Scientist: The target is a NERD domain-containing protein from Verrucomicrobiota: MVIESIRQFNHAVPFVPYEIHMASGEHYDVPHPDFISISPRGSFVVVIDAKERPHHLNALLIERATLLNGQKRRRLRKRP

The starting binder is an antibody Fv: VH: QVQLQESGPGLVKPSETLSLTCTVSGFSIIDGAWHWVRQAPGKGLEWLGVIIYKLGARYNTPFTSRLTISVDTSKNQFSLKLSSVTAADTAVYYCARSEQRAFQHWGQGTLVTVSS VL: EIVLTQSPDFQSVTPKEKVTITCRASQSVEFILHWYQQKPDQSPKLLIKHASELASGIPSRFSGSGSGTDFTLTINSLEAEDAATYYCQQGLELPLTFGQGTKLEIK

This is the structural model for those sequences.
Amino acid sequence: MVIESIRQFNHAVPFVPYEIHMASGEHYDVPHPDFISISPRGSFVVVIDAKERPHHLNALLIERATLLNGQKRRRLRKRP
Amino acid sequence: QVQLQESGPGLVKPSETLSLTCTVSGFSIIDGAWHWVRQAPGKGLEWLGVIIYKLGARYNTPFTSRLTISVDTSKNQFSLKLSSVTAADTAVYYCARSEQRAFQHWGQGTLVTVSS
Amino acid sequence: EIVLTQSPDFQSVTPKEKVTITCRASQSVEFILHWYQQKPDQSPKLLIKHASELASGIPSRFSGSGSGTDFTLTINSLEAEDAATYYCQQGLELPLTFGQGTKLEIK
Repeated sequence: MVIESIRQFNHAVPFVPYEIHMASGEHYDVPHPDFISISPRGSFVVVIDAKERPHHLNALLIERATLLNGQKRRRLRKRP
Repeated sequence: QVQLQESGPGLVKPSETLSLTCTVSGFSIIDGAWHWVRQAPGKGLEWLGVIIYKLGARYNTPFTSRLTISVDTSKNQFSLKLSSVTAADTAVYYCARSEQRAFQHWGQGTLVTVSS
Repeated sequence: EIVLTQSPDFQSVTPKEKVTITCRASQSVEFILHWYQQKPDQSPKLLIKHASELASGIPSRFSGSGSGTDFTLTINSLEAEDAATYYCQQGLELPLTFGQGTKLEIK
């Protein structure tokens, strides 16, 4: 279910940046669709961070995705 | 339909700057990831760089000192400037749009010859 | 930088036969491996996205498989219009890189 929302966010025109929240409490920012790839069966997701490092995320452990509509990106960068 | 079209001089003298523009229709330049890819005659494809509006440009390592990619939002265009060209820069230059780092849309390509 | 090595470099094939082209990556690219077709004097065309996902408008005789370092493009019943050069491309890390290409010709 969350994966389908992420697919919809990736195709939005205009694109709105969003944040992926893991069940572990970690967050991953998606500032543009080129920073995220969803596996063909939707079982996992690769997110590329600002330092060009890939993060392999188990799709079952994605808790939610939140549009960053109207939020300042500076506050989101301070999260661990 | 997203369409990309390269334009610019087909002949550039050695040591000068190669300058190309890609005009985009059917999609806003501020929403895409925009690439330059080239292909020397009879050779394979070489990625040059990408620009995403407000996120900046990234360049293939050999080109970091000579290549600038920029966006003109008012004309819905992005451009390439490659300085200090040599015969090795003779190629067909493509602009392209990616989705999830796959090149979904390509321009038709433009041949640029560097006269030696 | 991730180097992609295709095999074979060239293949002369008979129509209606099955054709297999491989792409090996110097390090894992996960599933983020794409295939393109390029006909003479044309721009590349996306065939397969993310190893196995058929791009819009591409005939079902094309398929892709693999993950990690080893990938395969298959044409199940070759048609004359499939004569072209085929490239793999990885999208996992910058710089984005392409295989050296595989040229298919019709006998």

Where do they meet?

Colleague: Mainly along target residues 31 to 56. Numbering is sequential along each chain; H: and L: mark the binder's heavy and light chains, and target residues have no prefix. The heavy loops surround Asp34, while the light loops cover strand residues including Ser37, Val46 and Pro54. However plausible, all structures and outcomes here are computed, not measured.

Scientist: What does H:Gln100Asn in CDR-H3 do?

Colleague: Predicted binding is about the same, so glutamine stays. The shorter amide adds hydrogen bonds to the Pro33 and Ile36 backbone, but L:His50 loses Ile38 and Pro40, perhaps cancelling the gain.

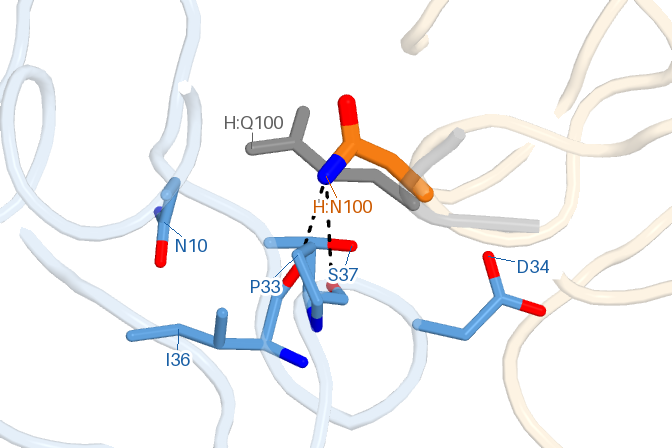
H:Gln100Asn near Pro33 and Ile36, with the old side chain gray, the new orange and target residues blue. Here and below, any dashes link polar atoms that lie close in one sampled model; the text goes by what most predictions agree on, which may be fewer bonds.

Scientist: And H:Arg101Met with L:Ile32Leu?

Colleague: The pair is predicted to weaken binding greatly. H:Arg101 in CDR-H3 contacts Asp34 and Ile48 and forms a salt bridge with Glu52; L:Ile32 in CDR-L1 rests against Ser37 and Val46. The variant cannot be placed reliably, so blaming the lost charge is only an inference.

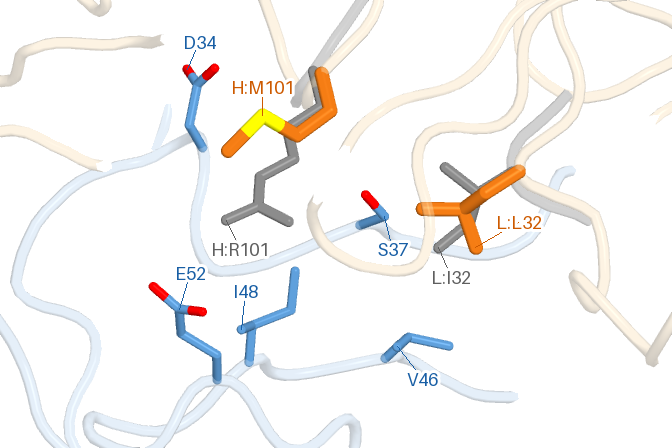
H:Arg101Met and L:Ile32Leu with Asp34, Val46 and Glu52.

Scientist: What about H:Ala33His with H:Arg101Leu?

Colleague: That is far inferior by the score, with no dependable binding geometry. Arginine's charge disappears again, and histidine may crowd Asp34 where the small CDR-H1 alanine fits.

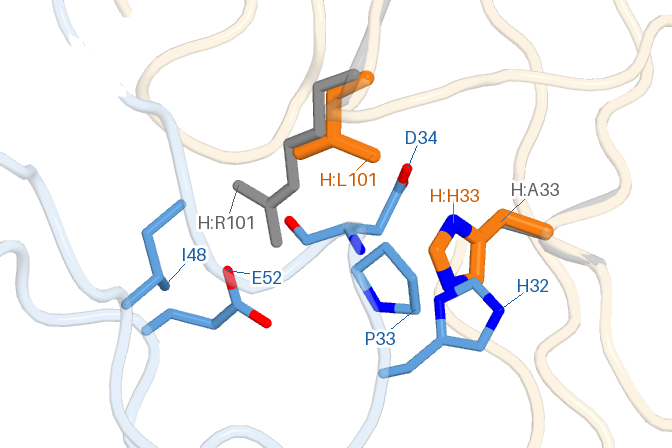
H:Ala33His and H:Arg101Leu overlaid on the earlier pose, near Asp34 and Glu52.

Scientist: How does H:Glu99Tyr fare?

Colleague: It is predicted to strengthen binding greatly, and this becomes the working design. The CDR-H3 glutamate only grazes Asp34. Tyrosine lies against Asn10, His11 and Pro33, hydrogen-bonding to His11 and the Asn10 backbone. It probably helps by reaching an unused patch with both ring and hydroxyl.

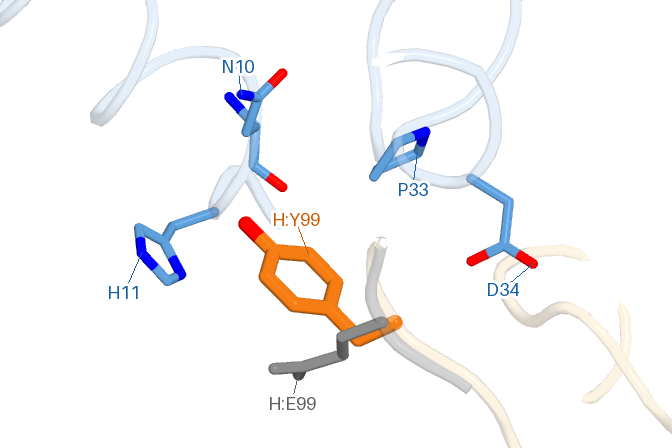
H:Glu99Tyr with Asn10, His11 and Pro33.

Scientist: What happens with H:Leu55Phe in CDR-H2?

Colleague: It is predicted to impair binding, so leucine stays. Leucine touches Pro31 and Phe35, whereas phenylalanine keeps only Pro31, suggesting that the rigid ring fits less well.

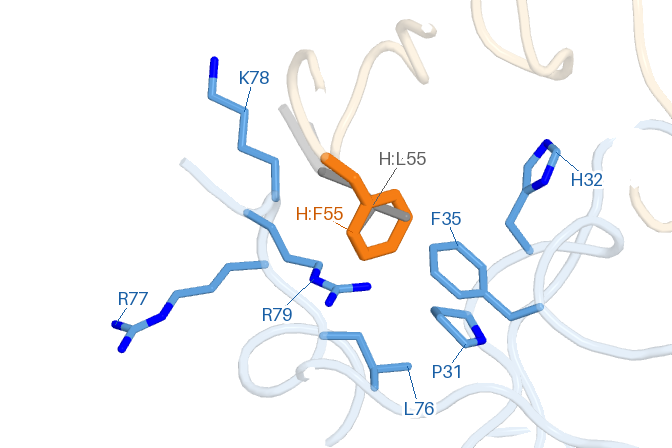
H:Leu55Phe beside Pro31 and Phe35.

Scientist: And L:His50Asn in CDR-L2?

Colleague: The score is essentially unchanged, and histidine is kept. Asparagine gives up the hydrogen bond and packing with Ser37 and merely brushes Ile38 and Pro40. Meanwhile H:Arg101 regains Ile48, which may compensate.

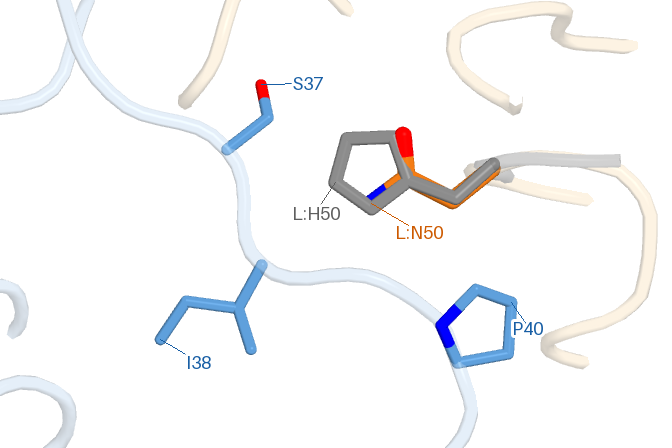
L:His50Asn near Ser37, Ile38 and Pro40.

Scientist: What comes of H:Tyr99Glu with H:Gln104His?

Colleague: This variant is inferior by the score. Glutamate loses tyrosine's hydrogen bonds and packing, barely reaching His11 and Asp34. That is the likelier cause, since H:104 in CDR-H3 has no lasting target contact with either side chain.

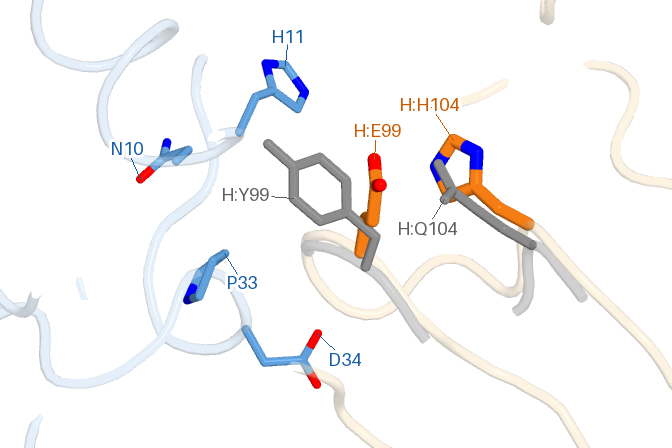
H:Tyr99Glu and H:Gln104His, with Asn10, His11 and Asp34.

Scientist: And a round pairing H:Tyr99Asn with L:Phe31Tyr?

Colleague: It is predicted to impair binding severely. Asparagine loses Asn10 and His11. In CDR-L1, tyrosine keeps phenylalanine's packing across Ser37 to Pro40, Phe44 and Val46, and adds hydrogen bonds to the Ser37 and Ser39 backbone, though L:His50 loses its Ser37 packing. Neither mutation's effect is isolated.

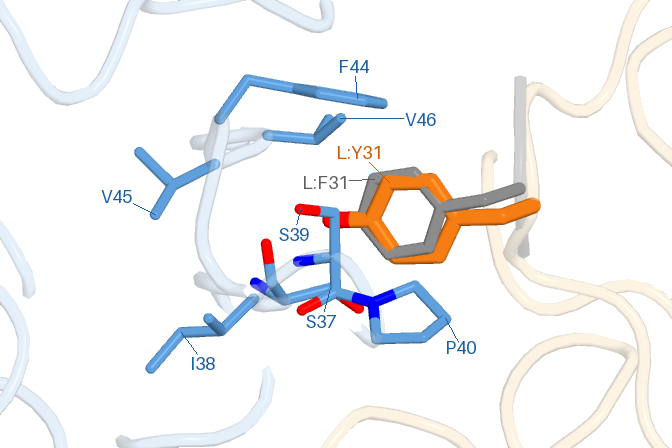
L:Phe31Tyr with Ser37, Ser39 and Phe44.

Scientist: What does H:Ser98Tyr do?

Colleague: By the score, it is far inferior. This CDR-H3 serine hydrogen-bonds to Asp34, and there may be no room for a ring, although the variant's placement is too uncertain to tell.

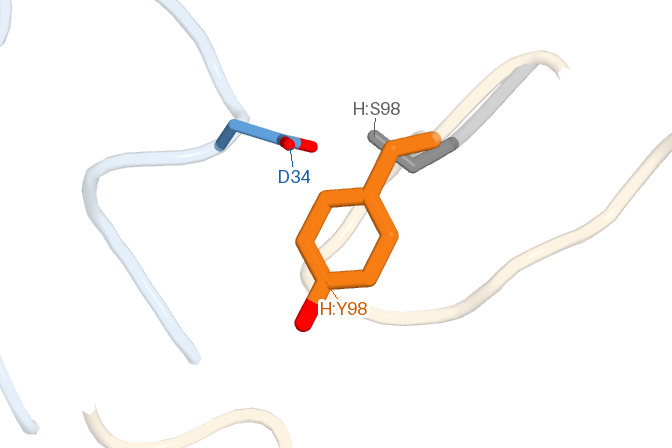
H:Ser98Tyr overlaid on the earlier pose, beside Asp34.

Scientist: How about H:Tyr99Ile?

Colleague: It is predicted to weaken binding sharply. Isoleucine only skims Asp34, leaving Asn10, His11 and Pro33 behind. Hydrophobicity alone apparently cannot replace tyrosine's reach and hydrogen bonding.

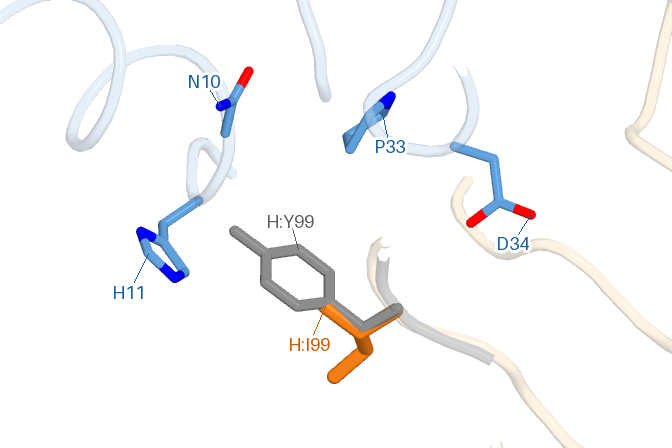
H:Tyr99Ile near Asn10, His11 and Asp34.

Scientist: And H:Tyr99Leu with L:Phe31Thr?

Colleague: Together they are far inferior by the score, and no trustworthy pose emerges. They remove the rings facing the His11 patch and the surface around Ile38 and Val46; either loss could be responsible.

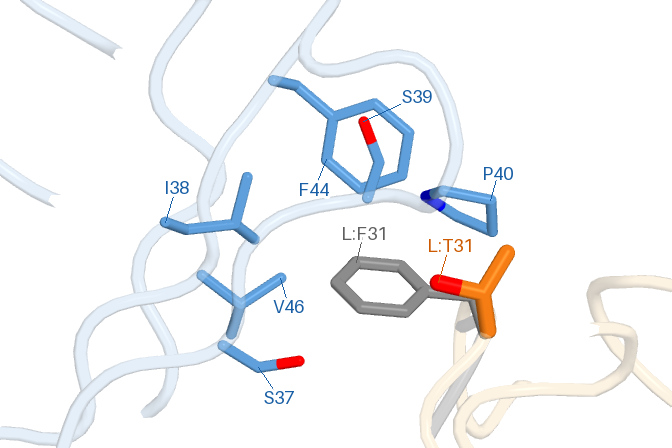
L:Phe31Thr with Ile38, Phe44 and Val46.

Scientist: What about H:Tyr99Arg?

Colleague: It is predicted to weaken binding, so tyrosine stays. Arginine still touches and hydrogen-bonds to His11, but misses Asn10 and Pro33. A long polar side chain seems to do only part of tyrosine's job.

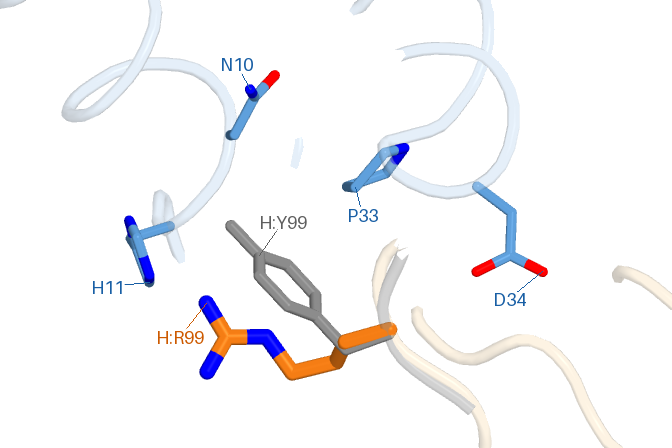
H:Tyr99Arg beside Asn10, His11 and Pro33.

Scientist: How do L:Ile32Leu and L:Glu93Tyr fare?

Colleague: They are predicted to improve binding, and both enter the working design. Leucine keeps Ser37 and Val46, while the CDR-L3 tyrosine reaches Pro54, where glutamate makes no stable contact. H:Gln100 also gains a backbone hydrogen bond to Ser37. Leucine's acceptance here points to H:Arg101Met as the problem in its earlier pairing.

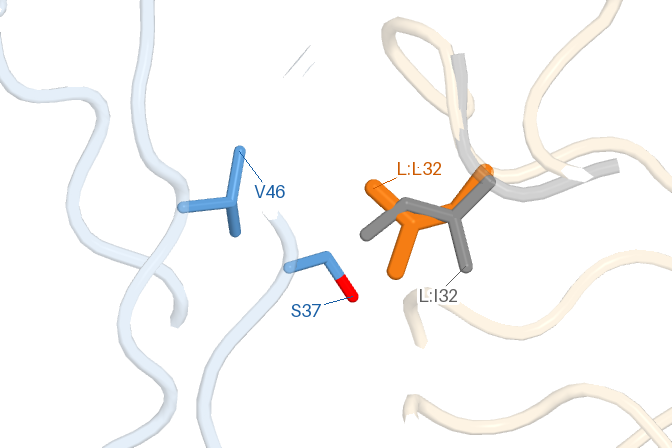
L:Ile32Leu with Ser37 and Val46.

Scientist: And L:Tyr93Gly?

Colleague: It is about level by the score, and tyrosine remains. Glycine loses Pro54, while L:Glu53 picks up Pro40. The ring thus looks dispensable, and the previous gain may come from L:Leu32 or from removing L:Glu93.

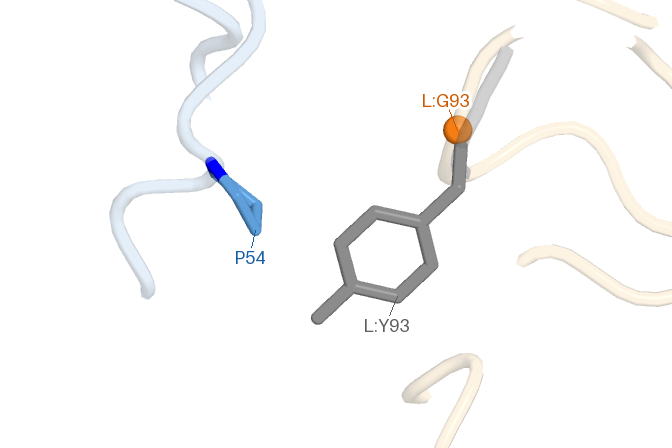
L:Tyr93Gly beside Pro54.

Scientist: What about L:Glu30His with L:Leu96Arg?

Colleague: The pair is superior by the score and joins the working design. In CDR-L1, histidine keeps the packing against His56 but loses glutamate's hydrogen bond. In CDR-L3, arginine just reaches Asp34 and Glu52, where leucine has no persistent contact. The contacts explain little, though a more positive binder may suit these acidic residues.

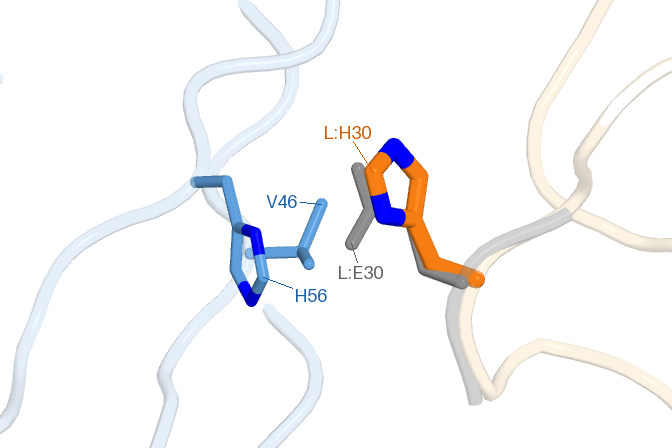
L:Glu30His near Val46 and His56.

Scientist: And H:Ala33Ser with H:Leu55Phe?

Colleague: This combination is predicted to impair binding and is dropped. Serine adds a hydrogen bond to Asp34, but H:Arg101 loses its salt bridge to that residue. Phenylalanine touches Pro31, as leucine now does, yet is unfavorable alone, so serine's share is unclear.

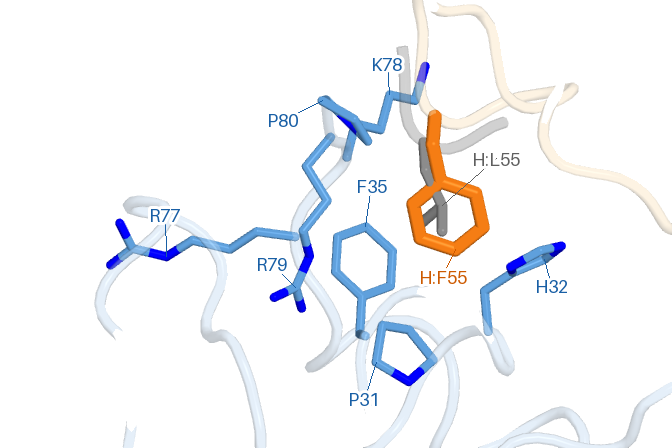
H:Leu55Phe with Pro31, His32 and Phe35.

Scientist: What does H:Leu55Gly do?

Colleague: It is inferior by the score, so leucine stays. Glycine loses Pro31 and only grazes Leu76 and Lys78. Taken with the phenylalanine result, this suggests a preference for a medium-sized aliphatic side chain.

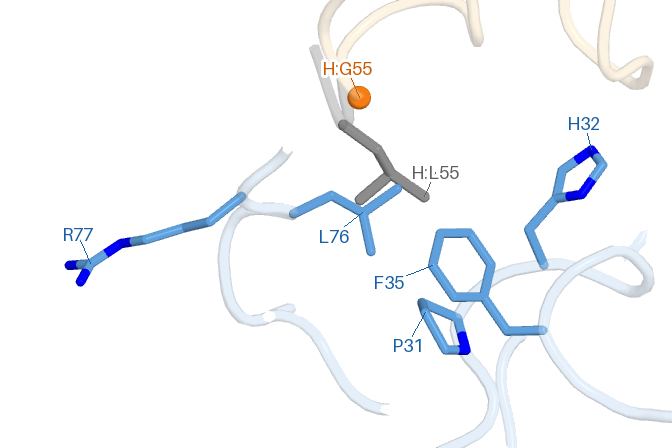
H:Leu55Gly near Pro31 and Leu76.

Scientist: Which design is best overall?

Colleague: The one carrying H:Glu99Tyr, L:Glu30His, L:Ile32Leu, L:Glu93Tyr and L:Leu96Arg, which is far superior to the start by the score and has a confidently modelled interface: VH: QVQLQESGPGLVKPSETLSLTCTVSGFSIIDGAWHWVRQAPGKGLEWLGVIIYKLGARYNTPFTSRLTISVDTSKNQFSLKLSSVTAADTAVYYCARSYQRAFQHWGQGTLVTVSS VL: EIVLTQSPDFQSVTPKEKVTITCRASQSVHFLLHWYQQKPDQSPKLLIKHASELASGIPSRFSGSGSGTDFTLTINSLEAEDAATYYCQQGLYLPRTFGQGTKLEIK

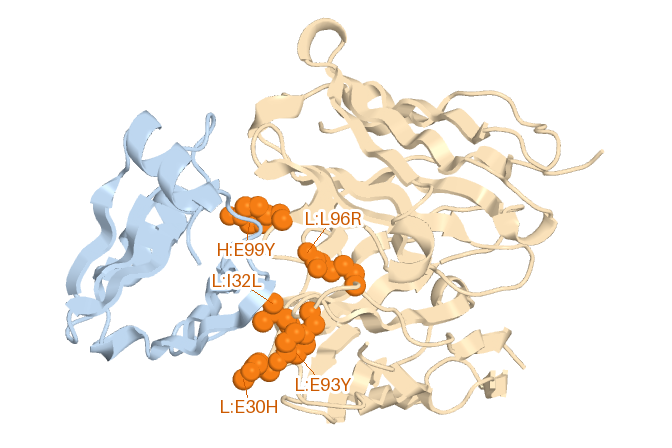
The final complex, with the target pale blue, the binder pale orange and the mutated side chains as orange spheres.

Scientist: So what does this target want from a binder?

Colleague: The predictions most clearly favor tyrosine at H:99, spanning Asn10, His11 and Pro33. Around Asp34 and Glu52, they favor keeping small residues at H:33 and H:98 and a positive H:Arg101. Leucine suits H:55 beside Pro31, while aromatic L:Phe31 and aliphatic L:Leu32 cover Ser37 and Val46. A less acidic light chain also looks helpful, though that evidence, like that for H:33, H:101, L:31 and L:32, comes from paired mutations.

The predictions argue against replacing H:Tyr99, putting bulk beside Asp34, neutralizing H:101, or using glycine or phenylalanine at H:55. Extra hydrogen bonds are no guarantee of a predicted gain when other contacts are lost.